Biochemist: The target is a DUF4248 domain-containing protein from Parabacteroides, possibly a single domain of it: MEETRNYTRVWAFYELALCYFPESTPKVASEKLRRWINESGNLKDKLLALDWKPGKKLLTPRQSTCIFDHLGEP

The starting binder is an antibody Fv: VH: EVQLVESGGGLVQPGGSLRLSCAASGFTISGYDMSWVRQAPGKGLEWVSLIFKTGYALYADSVKGRFIISRDNSKNTLYLQMNSLRAEDTAVYYCARARLPRGMGVWGQGTTVTVSS VL: DIQLTQSPSFLSASVGDRVTITCRASQGIDNDLAWYQQKPGKAPKLLIYGASKLRSGVPSRFSGSGSGTEFKLTISSLQPEDFATYYCQQNYRLTPWTFGQGTRLEIK

In silico complex, binder last:
Amino acid sequence: MEETRNYTRVWAFYELALCYFPESTPKVASEKLRRWINESGNLKDKLLALDWKPGKKLLTPRQSTCIFDHLGEP
Amino acid sequence: EVQLVESGGGLVQPGGSLRLSCAASGFTISGYDMSWVRQAPGKGLEWVSLIFKTGYALYADSVKGRFIISRDNSKNTLYLQMNSLRAEDTAVYYCARARLPRGMGVWGQGTTVTVSS
Amino acid sequence: DIQLTQSPSFLSASVGDRVTITCRASQGIDNDLAWYQQKPGKAPKLLIYGASKLRSGVPSRFSGSGSGTEFKLTISSLQPEDFATYYCQQNYRLTPWTFGQGTRLEIK
């Protein structure tokens, strides 16, 4: 059974953030993930190329996969 | 038993190069984020570099452009290629297995790099 | 960069004492703070992550507290094997990760 297949879907931004920061509130986790996106080399540019808009609450499957492919699965 | 063993340290002149190795056992390096941390004689800890399990790498400003972190999954080994070495790079270099955002839970015993004329 | 300032820089205490080491961050870092113990000639050892989460296998006399800018490591009953240098480390920012300057704990 492979858990990576459970991550290929639409995600709420805060939901994905809580996977990386499970001990934070949803708001704080989202702030941390946005910071990691800005600080992790060209991740922000890759997401913008996938039509990601900062502040959007939902991530498309391609956008969430982009994050997992760059940062690794939590 | 999970272990990290560094090697490749030594004495080198300023402007020289050295490649550090970190052999991992007890786990598969490709599944983890890995880091290099250094400690100058009598000083505190300084983060040097991080490679995500995906292969993407980050560097401290002091080493950016001079050091290259990499790994060879077939050899279960992490590397740090250090170029254009300076006296300020003199330190014990530790490799560590990271678990973001928690911290570095597995460390090697370190290898010493001395940059001296 | 986020600066971490530890206090005190040196601490001398007796076996059985309660010891507290403070780490102050130059900006808010939520709970993204780890504590490490380093004995002479050895690599650092992770004790606490997430400000207060005790790592498996670490004695329960160690505890961490705090959030935001001020954090404390407490040893509730000091043991002879606890003499070491203690470092706090923030991982709120990915680059650079920064450490406190260290606190050297000596046993009387």
């Amino acid at each position: 059974m492979e858990e990576t297949r459970n991550y290929t879907r639409v995600w709420a931004f805060y939901e994905l953030a809580l996977c990386y920061f499970p001990e934070s509130t949803p708001k704080v986790a989202s702030e941390k993930l946005r910071r990691w996106i800005n600080e992790s080399g060209n991740l922000k540019d890759k997401l913008l190329a996938l039509d990601w808009k900062p502040g959007k609450k939902l991530l498309t499957p391609r956008q969430s996969t982009c994050i997992f492919d760059h940062l690794g699965e939590p | 038993e999970v272990q990290l063993v560094e090697s490749g340290g030594g004495l080198v002149q300023p402007g020289g190069s050295l490649r550090l190795s970190c052999a991992a056992s007890g786990f598969t390096i490709s599944g983890y984020d890995m880091s290099w941390v250094r400690q100058a004689p009598g000083k505190g800890l300084e983060w040097v570099s991080l490679i995500f399990k995906t292969g993407y790498a980050l560097y401290a400003d002091s080493v950016k452009g001079r050091f290259i972190i990499s790994r060879d999954n077939s050899k279960n080994t992490l590397y740090l290629q250090m170029n254009s070495l300076r006296a300020e790079d003199t330190a014990v270099y530790y490799c560590a297995r990271a678990r973001l955002p928690r911290g570095m839970g597995v460390w090697g015993q370190g290898t010493t790099v001395t940059v001296s004329s | 960069d986020i600066q971490l300032t530890q206090s005190p820089s040196f601490l001398s205490a007796s076996v059985g004492d309660r010891v507290t080491i403070t780490c102050r961050a130059s900006q808010g870092i939520d709970n993204d703070l780890a504590w490490y113990q380093q004995k002479p000639g050895k690599a650092p050892k992770l004790l606490i992550y997430g400000a207060s989460k005790l790592r498996s296998g670490v004695p329960s006399r160690f505890s961490g507290s705090g959030s935001g800018t001020e954090f404390k490591l407490t040893i509730s009953s000091l043991q002879p094997e606890d003499f070491a240098t203690y470092y706090c480390q923030q991982n709120y920012r990915l680059t650079p990760w920064t450490f406190g300057q260290g606190t050297r704990l000596e046993i009387k």

Where do they meet?

Structural biologist: Binder residues carry HC or LC for heavy or light chain, numbered sequentially along each; unprefixed residues are the target's. CDR-H2 covers S40 to N42 and D69 to E73, and CDR-H3 rests on the aromatic F21 and W36. The LC also touches W36 and faces the charged E23, K32, R35 and E39. Every structure and binding verdict here is computed, not measured.

Biochemist: What does the first trial, HC P101→I + LC D30→Y, do?

Structural biologist: It gives a large predicted loss. Originally, HC P101 lies against F21 and W36, and LC D30 forms a salt bridge with K32. The variant has no reliable pose, so losing either the rigid ring or the charge could be responsible.

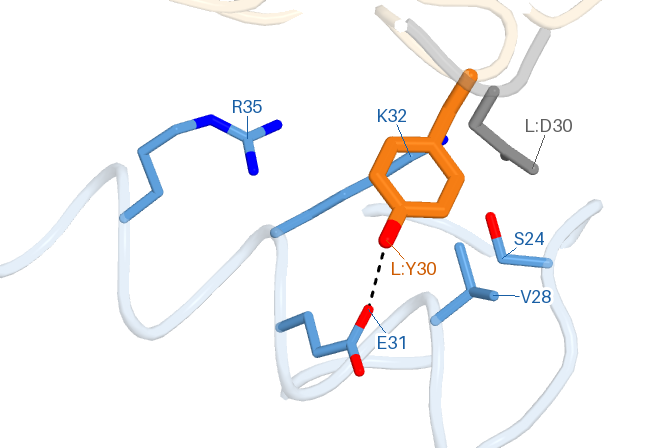
LC D30→Y near S24, K32 and R35, with the old side chain gray, the new one orange and target residues blue. Each close-up shows one of several predicted models, with close polar atoms joined by dashes; only those that persist from model to model count as bonds in the text.

Biochemist: And HC P101→I + LC L94→K?

Structural biologist: Predicted binding is much weaker. LC L94, in CDR-L3, normally touches W36 and hydrogen-bonds to E39 through its backbone. Lysine may suit that hydrophobic contact poorly, but its placement is uncertain and the proline is gone too.

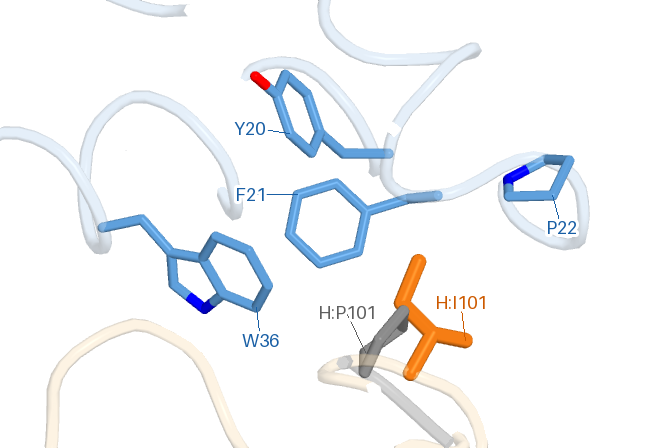
HC P101→I near F21 and W36, overlaid on the earlier pose.

Biochemist: What about HC Y56→K + LC L94→W?

Structural biologist: Another large predicted loss. HC Y56, in CDR-H2, lies against G41 and H70 and bonds to the N42 backbone. Lysine removes its ring, while tryptophan may crowd W36, though no dependable pose confirms this.

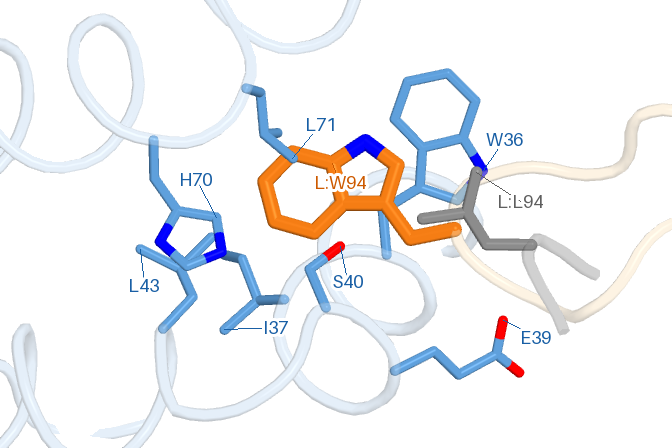
LC L94→W near W36 and E39, overlaid on the earlier pose.

Biochemist: How does HC K53→R + LC R93→D fare?

Structural biologist: Predicted binding is stronger, making this the running best. LC R93 pairs with E39 but sits near the positive R35; aspartate reverses that, bridging to R35 beside the negative E39. HC R53 keeps lysine's contacts with G72 and the E73 backbone. Elsewhere, HC R99 bonds to the E73 backbone, LC D30 bonds to S24 and LC K53 bridges to E23, while LC Y92 loses its hydrogen bond to R35. Pairing with R35 may be preferable, but neither substitution is isolated.

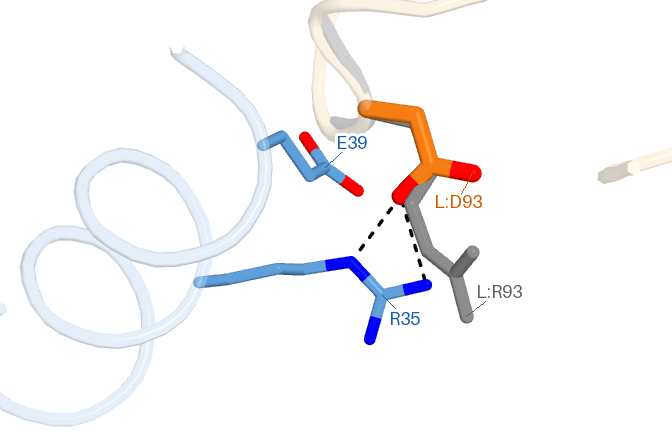
LC R93→D beside R35 and E39.

Biochemist: From there, HC F52→Y + LC Y92→W + LC T95→N?

Structural biologist: The predicted loss is large. In the running best, HC F52 contacts S40 and L71, LC Y92 lies along K32 and R35, and LC T95 grazes E39. The larger aromatics may fit poorly, but the new contacts are unresolved.

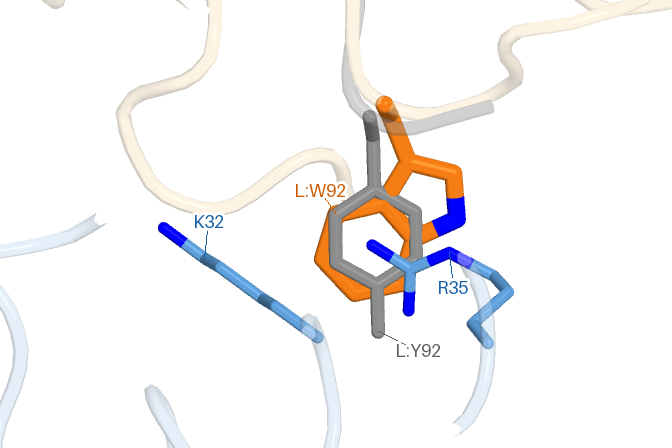
LC Y92→W beside K32 and R35.

Biochemist: What of HC F52→V + HC R53→S + LC L94→H?

Structural biologist: Predicted binding is far weaker, without a trustworthy pose. Both HC substitutions shorten side chains that reach L71 or G72, and histidine brings polarity beside W36. Any of these might cost packing.

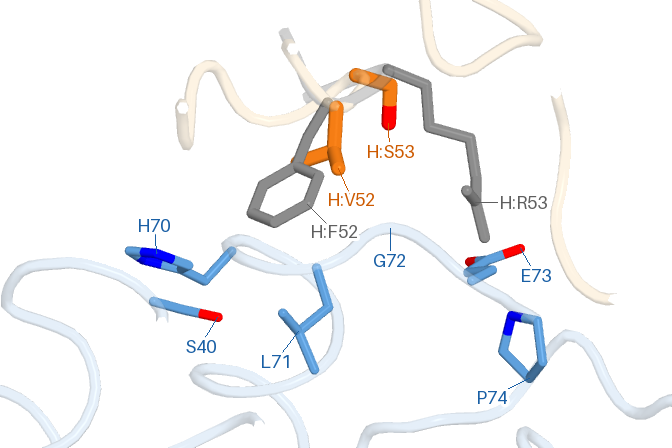
HC R53→S + HC F52→V near S40, L71 and G72, overlaid on the earlier pose.

Biochemist: And HC L58→I + LC Y92→G + LC L94→E?

Structural biologist: Again a large predicted loss. Isoleucine reshapes a contact with S40, glycine deletes the ring against K32 and R35, and glutamate would put an acid near E39. These are only plausible costs, since the variant cannot be placed reliably.

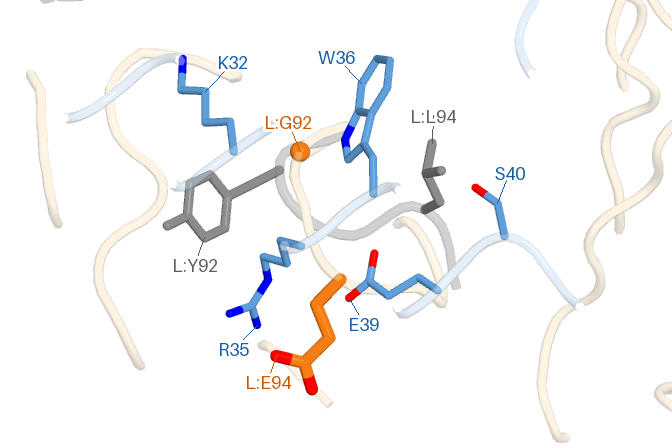
LC L94→E + LC Y92→G near K32, R35, W36 and E39, overlaid on the earlier pose.

Biochemist: What happens with LC D32→T + LC Y92→L?

Structural biologist: Much weaker predicted binding follows. Both original residues touch K32, and LC D32, in CDR-L1, pairs with its charge. The new geometry is uncertain, but threonine cannot supply that salt bridge, and leucine lacks tyrosine's flat face.

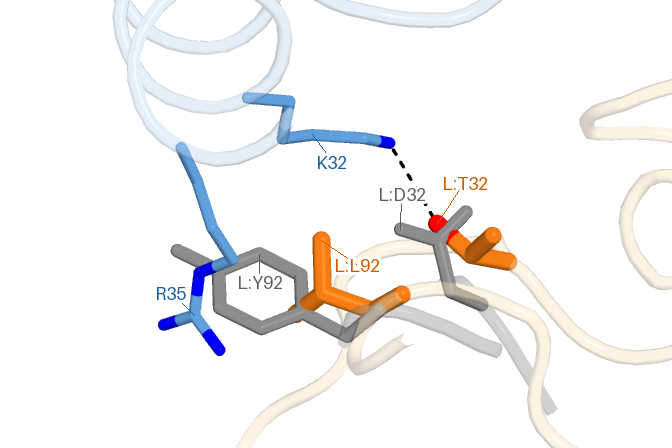
LC Y92→L + LC D32→T beside K32 and R35.

Biochemist: How about HC Y56→L + HC L100→I + LC N31→G?

Structural biologist: That is a predicted loss. It removes the tyrosine against S40, G41 and H70, shifts the branching of a side chain on W36, and drops an asparagine that bonds to K32. With no settled pose, the cause stays open.

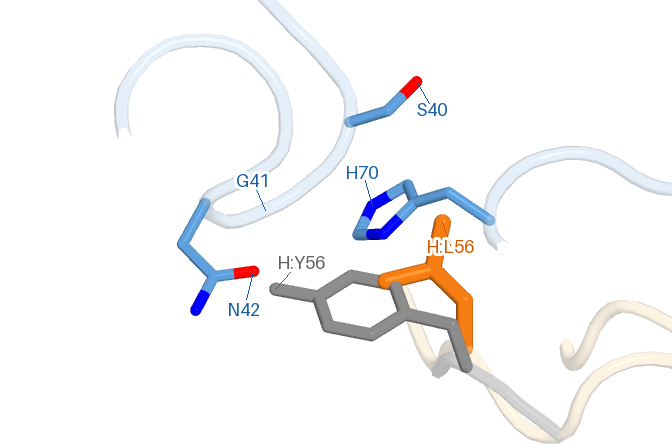
HC Y56→L near S40, G41, N42 and H70.

Biochemist: And HC D33→N + HC Y56→S?

Structural biologist: A large predicted gain makes this the running best. HC D33, in CDR-H1, has no steady contact, whereas asparagine bonds to the L71 backbone. Serine gives up tyrosine's packing but keeps the N42 backbone bond. HC R53 switches its backbone partner from E73 to D69, HC T54 gains a bond to H70, and HC R99 bridges to E73, although HC F52 and HC T54 stop packing against L71 and D69, respectively. A neutral hydrogen-bond donor and less bulk may together let the HC settle better.

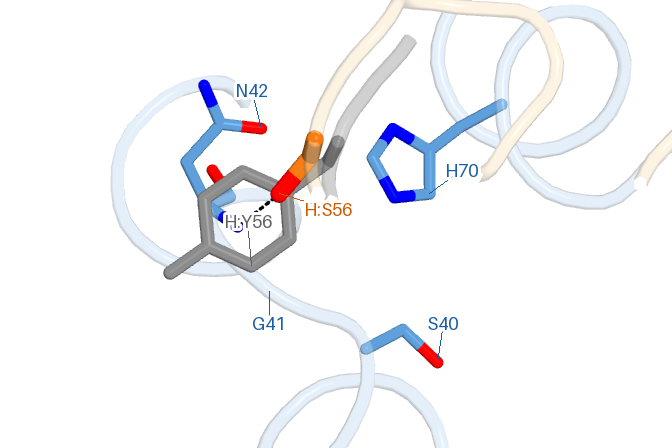
HC Y56→S near G41, N42 and H70, with the old binder overlaid on the new pose.

Biochemist: From that design, HC R53→L + HC S56→T + LC D32→E?

Structural biologist: Predicted binding is weaker. Leucine still touches D69 and G72 but loses the D69 backbone bond, and the bridge from HC R99 to E73 disappears. Threonine adds packing against G41 and H70, while glutamate keeps the K32 bridge and reaches F21. The added contacts apparently fail to repay the polar losses.

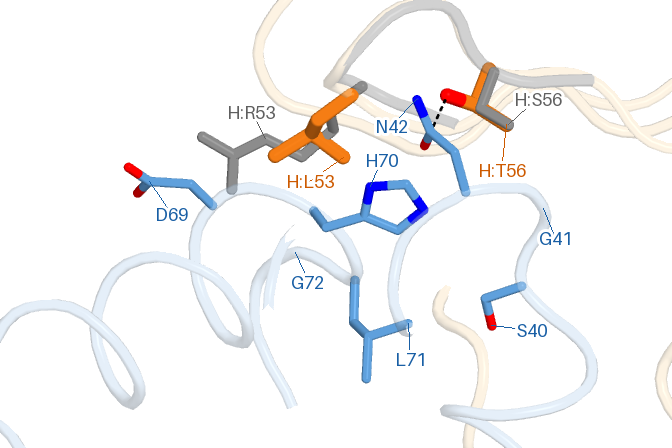
HC R53→L + HC S56→T near N42, D69, H70 and G72.

Biochemist: What about HC S56→D + HC R102→W?

Structural biologist: It brings a predicted loss. Aspartate retains the N42 backbone bond and adds contact with G41. HC R102 only brushes P74, and tryptophan finds no steady partner. HC R99 again loses its E73 bridge, which may or may not matter.

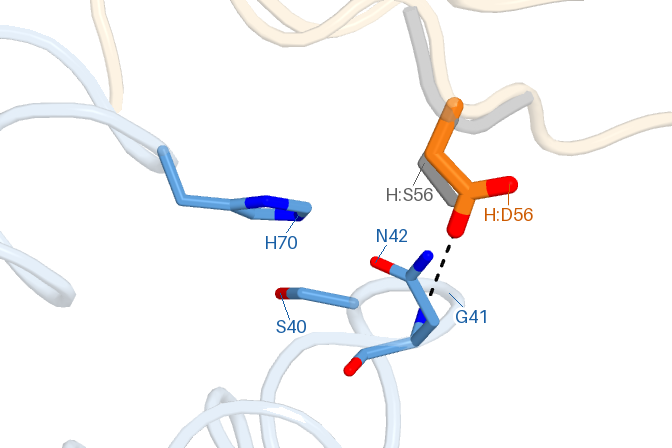
HC S56→D near G41, N42 and H70.

Biochemist: And HC A57→P + HC R99→H + HC M104→F?

Structural biologist: This is a predicted gain and becomes the running best. In CDR-H3, histidine gives up the E73 salt bridge, keeps the P74 backbone bond and adds one to the E73 backbone, so that bridge seems dispensable. HC P101 loses contact with Y20, and LC Y92 loses a backbone bond to W36. HC positions 57 and 104 make no steady target contact before or after. They might shape their loops, but the contacts alone do not explain the gain.

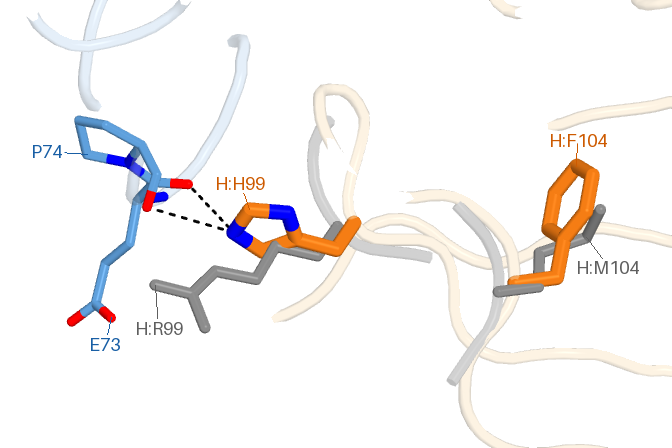
HC R99→H + HC M104→F, shown with E73 and P74.

Biochemist: How does HC R53→H + HC S56→Y + HC L58→E do?

Structural biologist: Predicted binding is far weaker. Histidine keeps the D69 bond but loses G72. Tyrosine adds packing without the N42 backbone bond, while glutamate turns a glancing contact into a G41 backbone bond. HC H99 also loses its E73 bond and HC P101 its P74 contact, suggesting that CDR-H2 changes can unsettle CDR-H3.

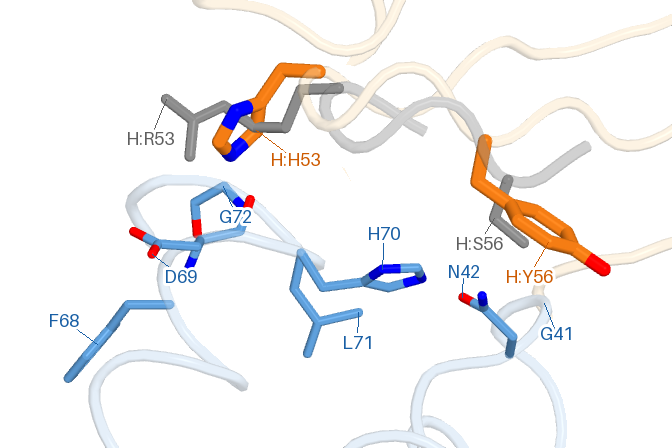
HC R53→H + HC S56→Y near N42, D69, H70 and G72.

Biochemist: And HC A98→V + LC T95→N?

Structural biologist: Predicted binding is essentially unchanged, so the running best stays. Neither residue at HC 98 steadily touches the target, and asparagine grazes E39 as threonine does, though HC P101 loses its P74 contact. This hints that the aromatic substitutions drive the loss in the earlier trial containing LC T95→N.

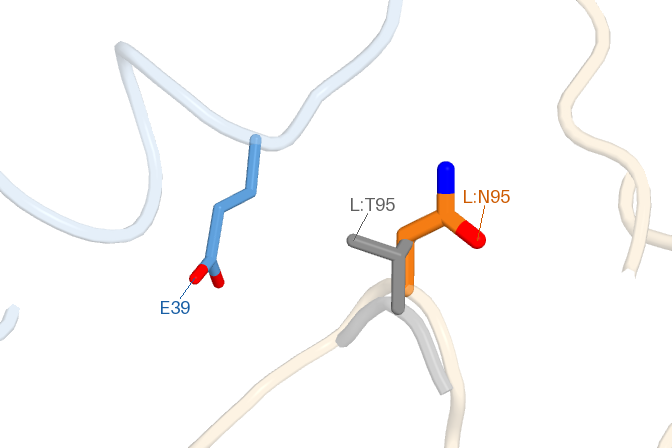
LC T95→N beside E39.

Biochemist: Which design is best overall?

Structural biologist: The one carrying HC D33→N + HC K53→R + HC Y56→S + HC A57→P + HC R99→H + HC M104→F + LC R93→D. Its interface is confidently modelled, and predicted binding is far stronger than at the start: VH: EVQLVESGGGLVQPGGSLRLSCAASGFTISGYNMSWVRQAPGKGLEWVSLIFRTGSPLYADSVKGRFIISRDNSKNTLYLQMNSLRAEDTAVYYCARAHLPRGFGVWGQGTTVTVSS VL: DIQLTQSPSFLSASVGDRVTITCRASQGIDNDLAWYQQKPGKAPKLLIYGASKLRSGVPSRFSGSGSGTEFKLTISSLQPEDFATYYCQQNYDLTPWTFGQGTRLEIK

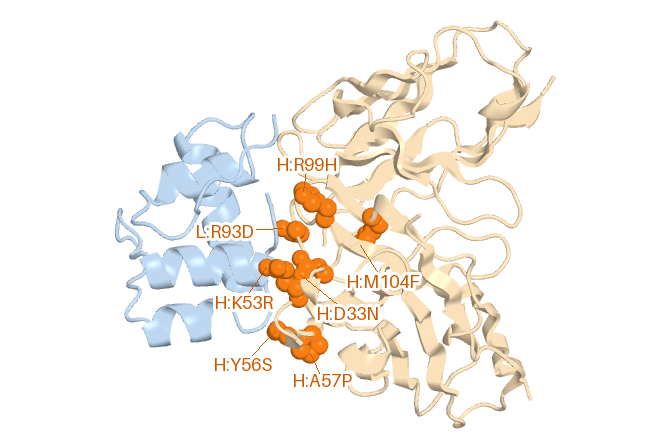
The final complex, with the target pale blue, the binder pale orange and side chains that differ from the start as orange spheres.

Biochemist: So what does this target want from a binder?

Structural biologist: The predictions favor hydrogen bonds to its exposed backbone: HC N33 to L71, HC R53 to D69, a small HC S56 to N42, and HC H99 to E73 and P74. They favor nonpolar HC L100, HC P101 and LC L94 around W36, with aromatic HC F52 against S40 and H70 and LC Y92 along K32 and R35. Complementary charges complete the site: aspartates at LC 30 and 32 for K32, LC D93 for R35, and LC K53 for E23.

They disfavor designs that strip the acids from K32, put charge or bulk at LC 94, enlarge HC S56, or replace HC P101 or those aromatics. Because every trial combines substitutions, each single-position preference remains an inference.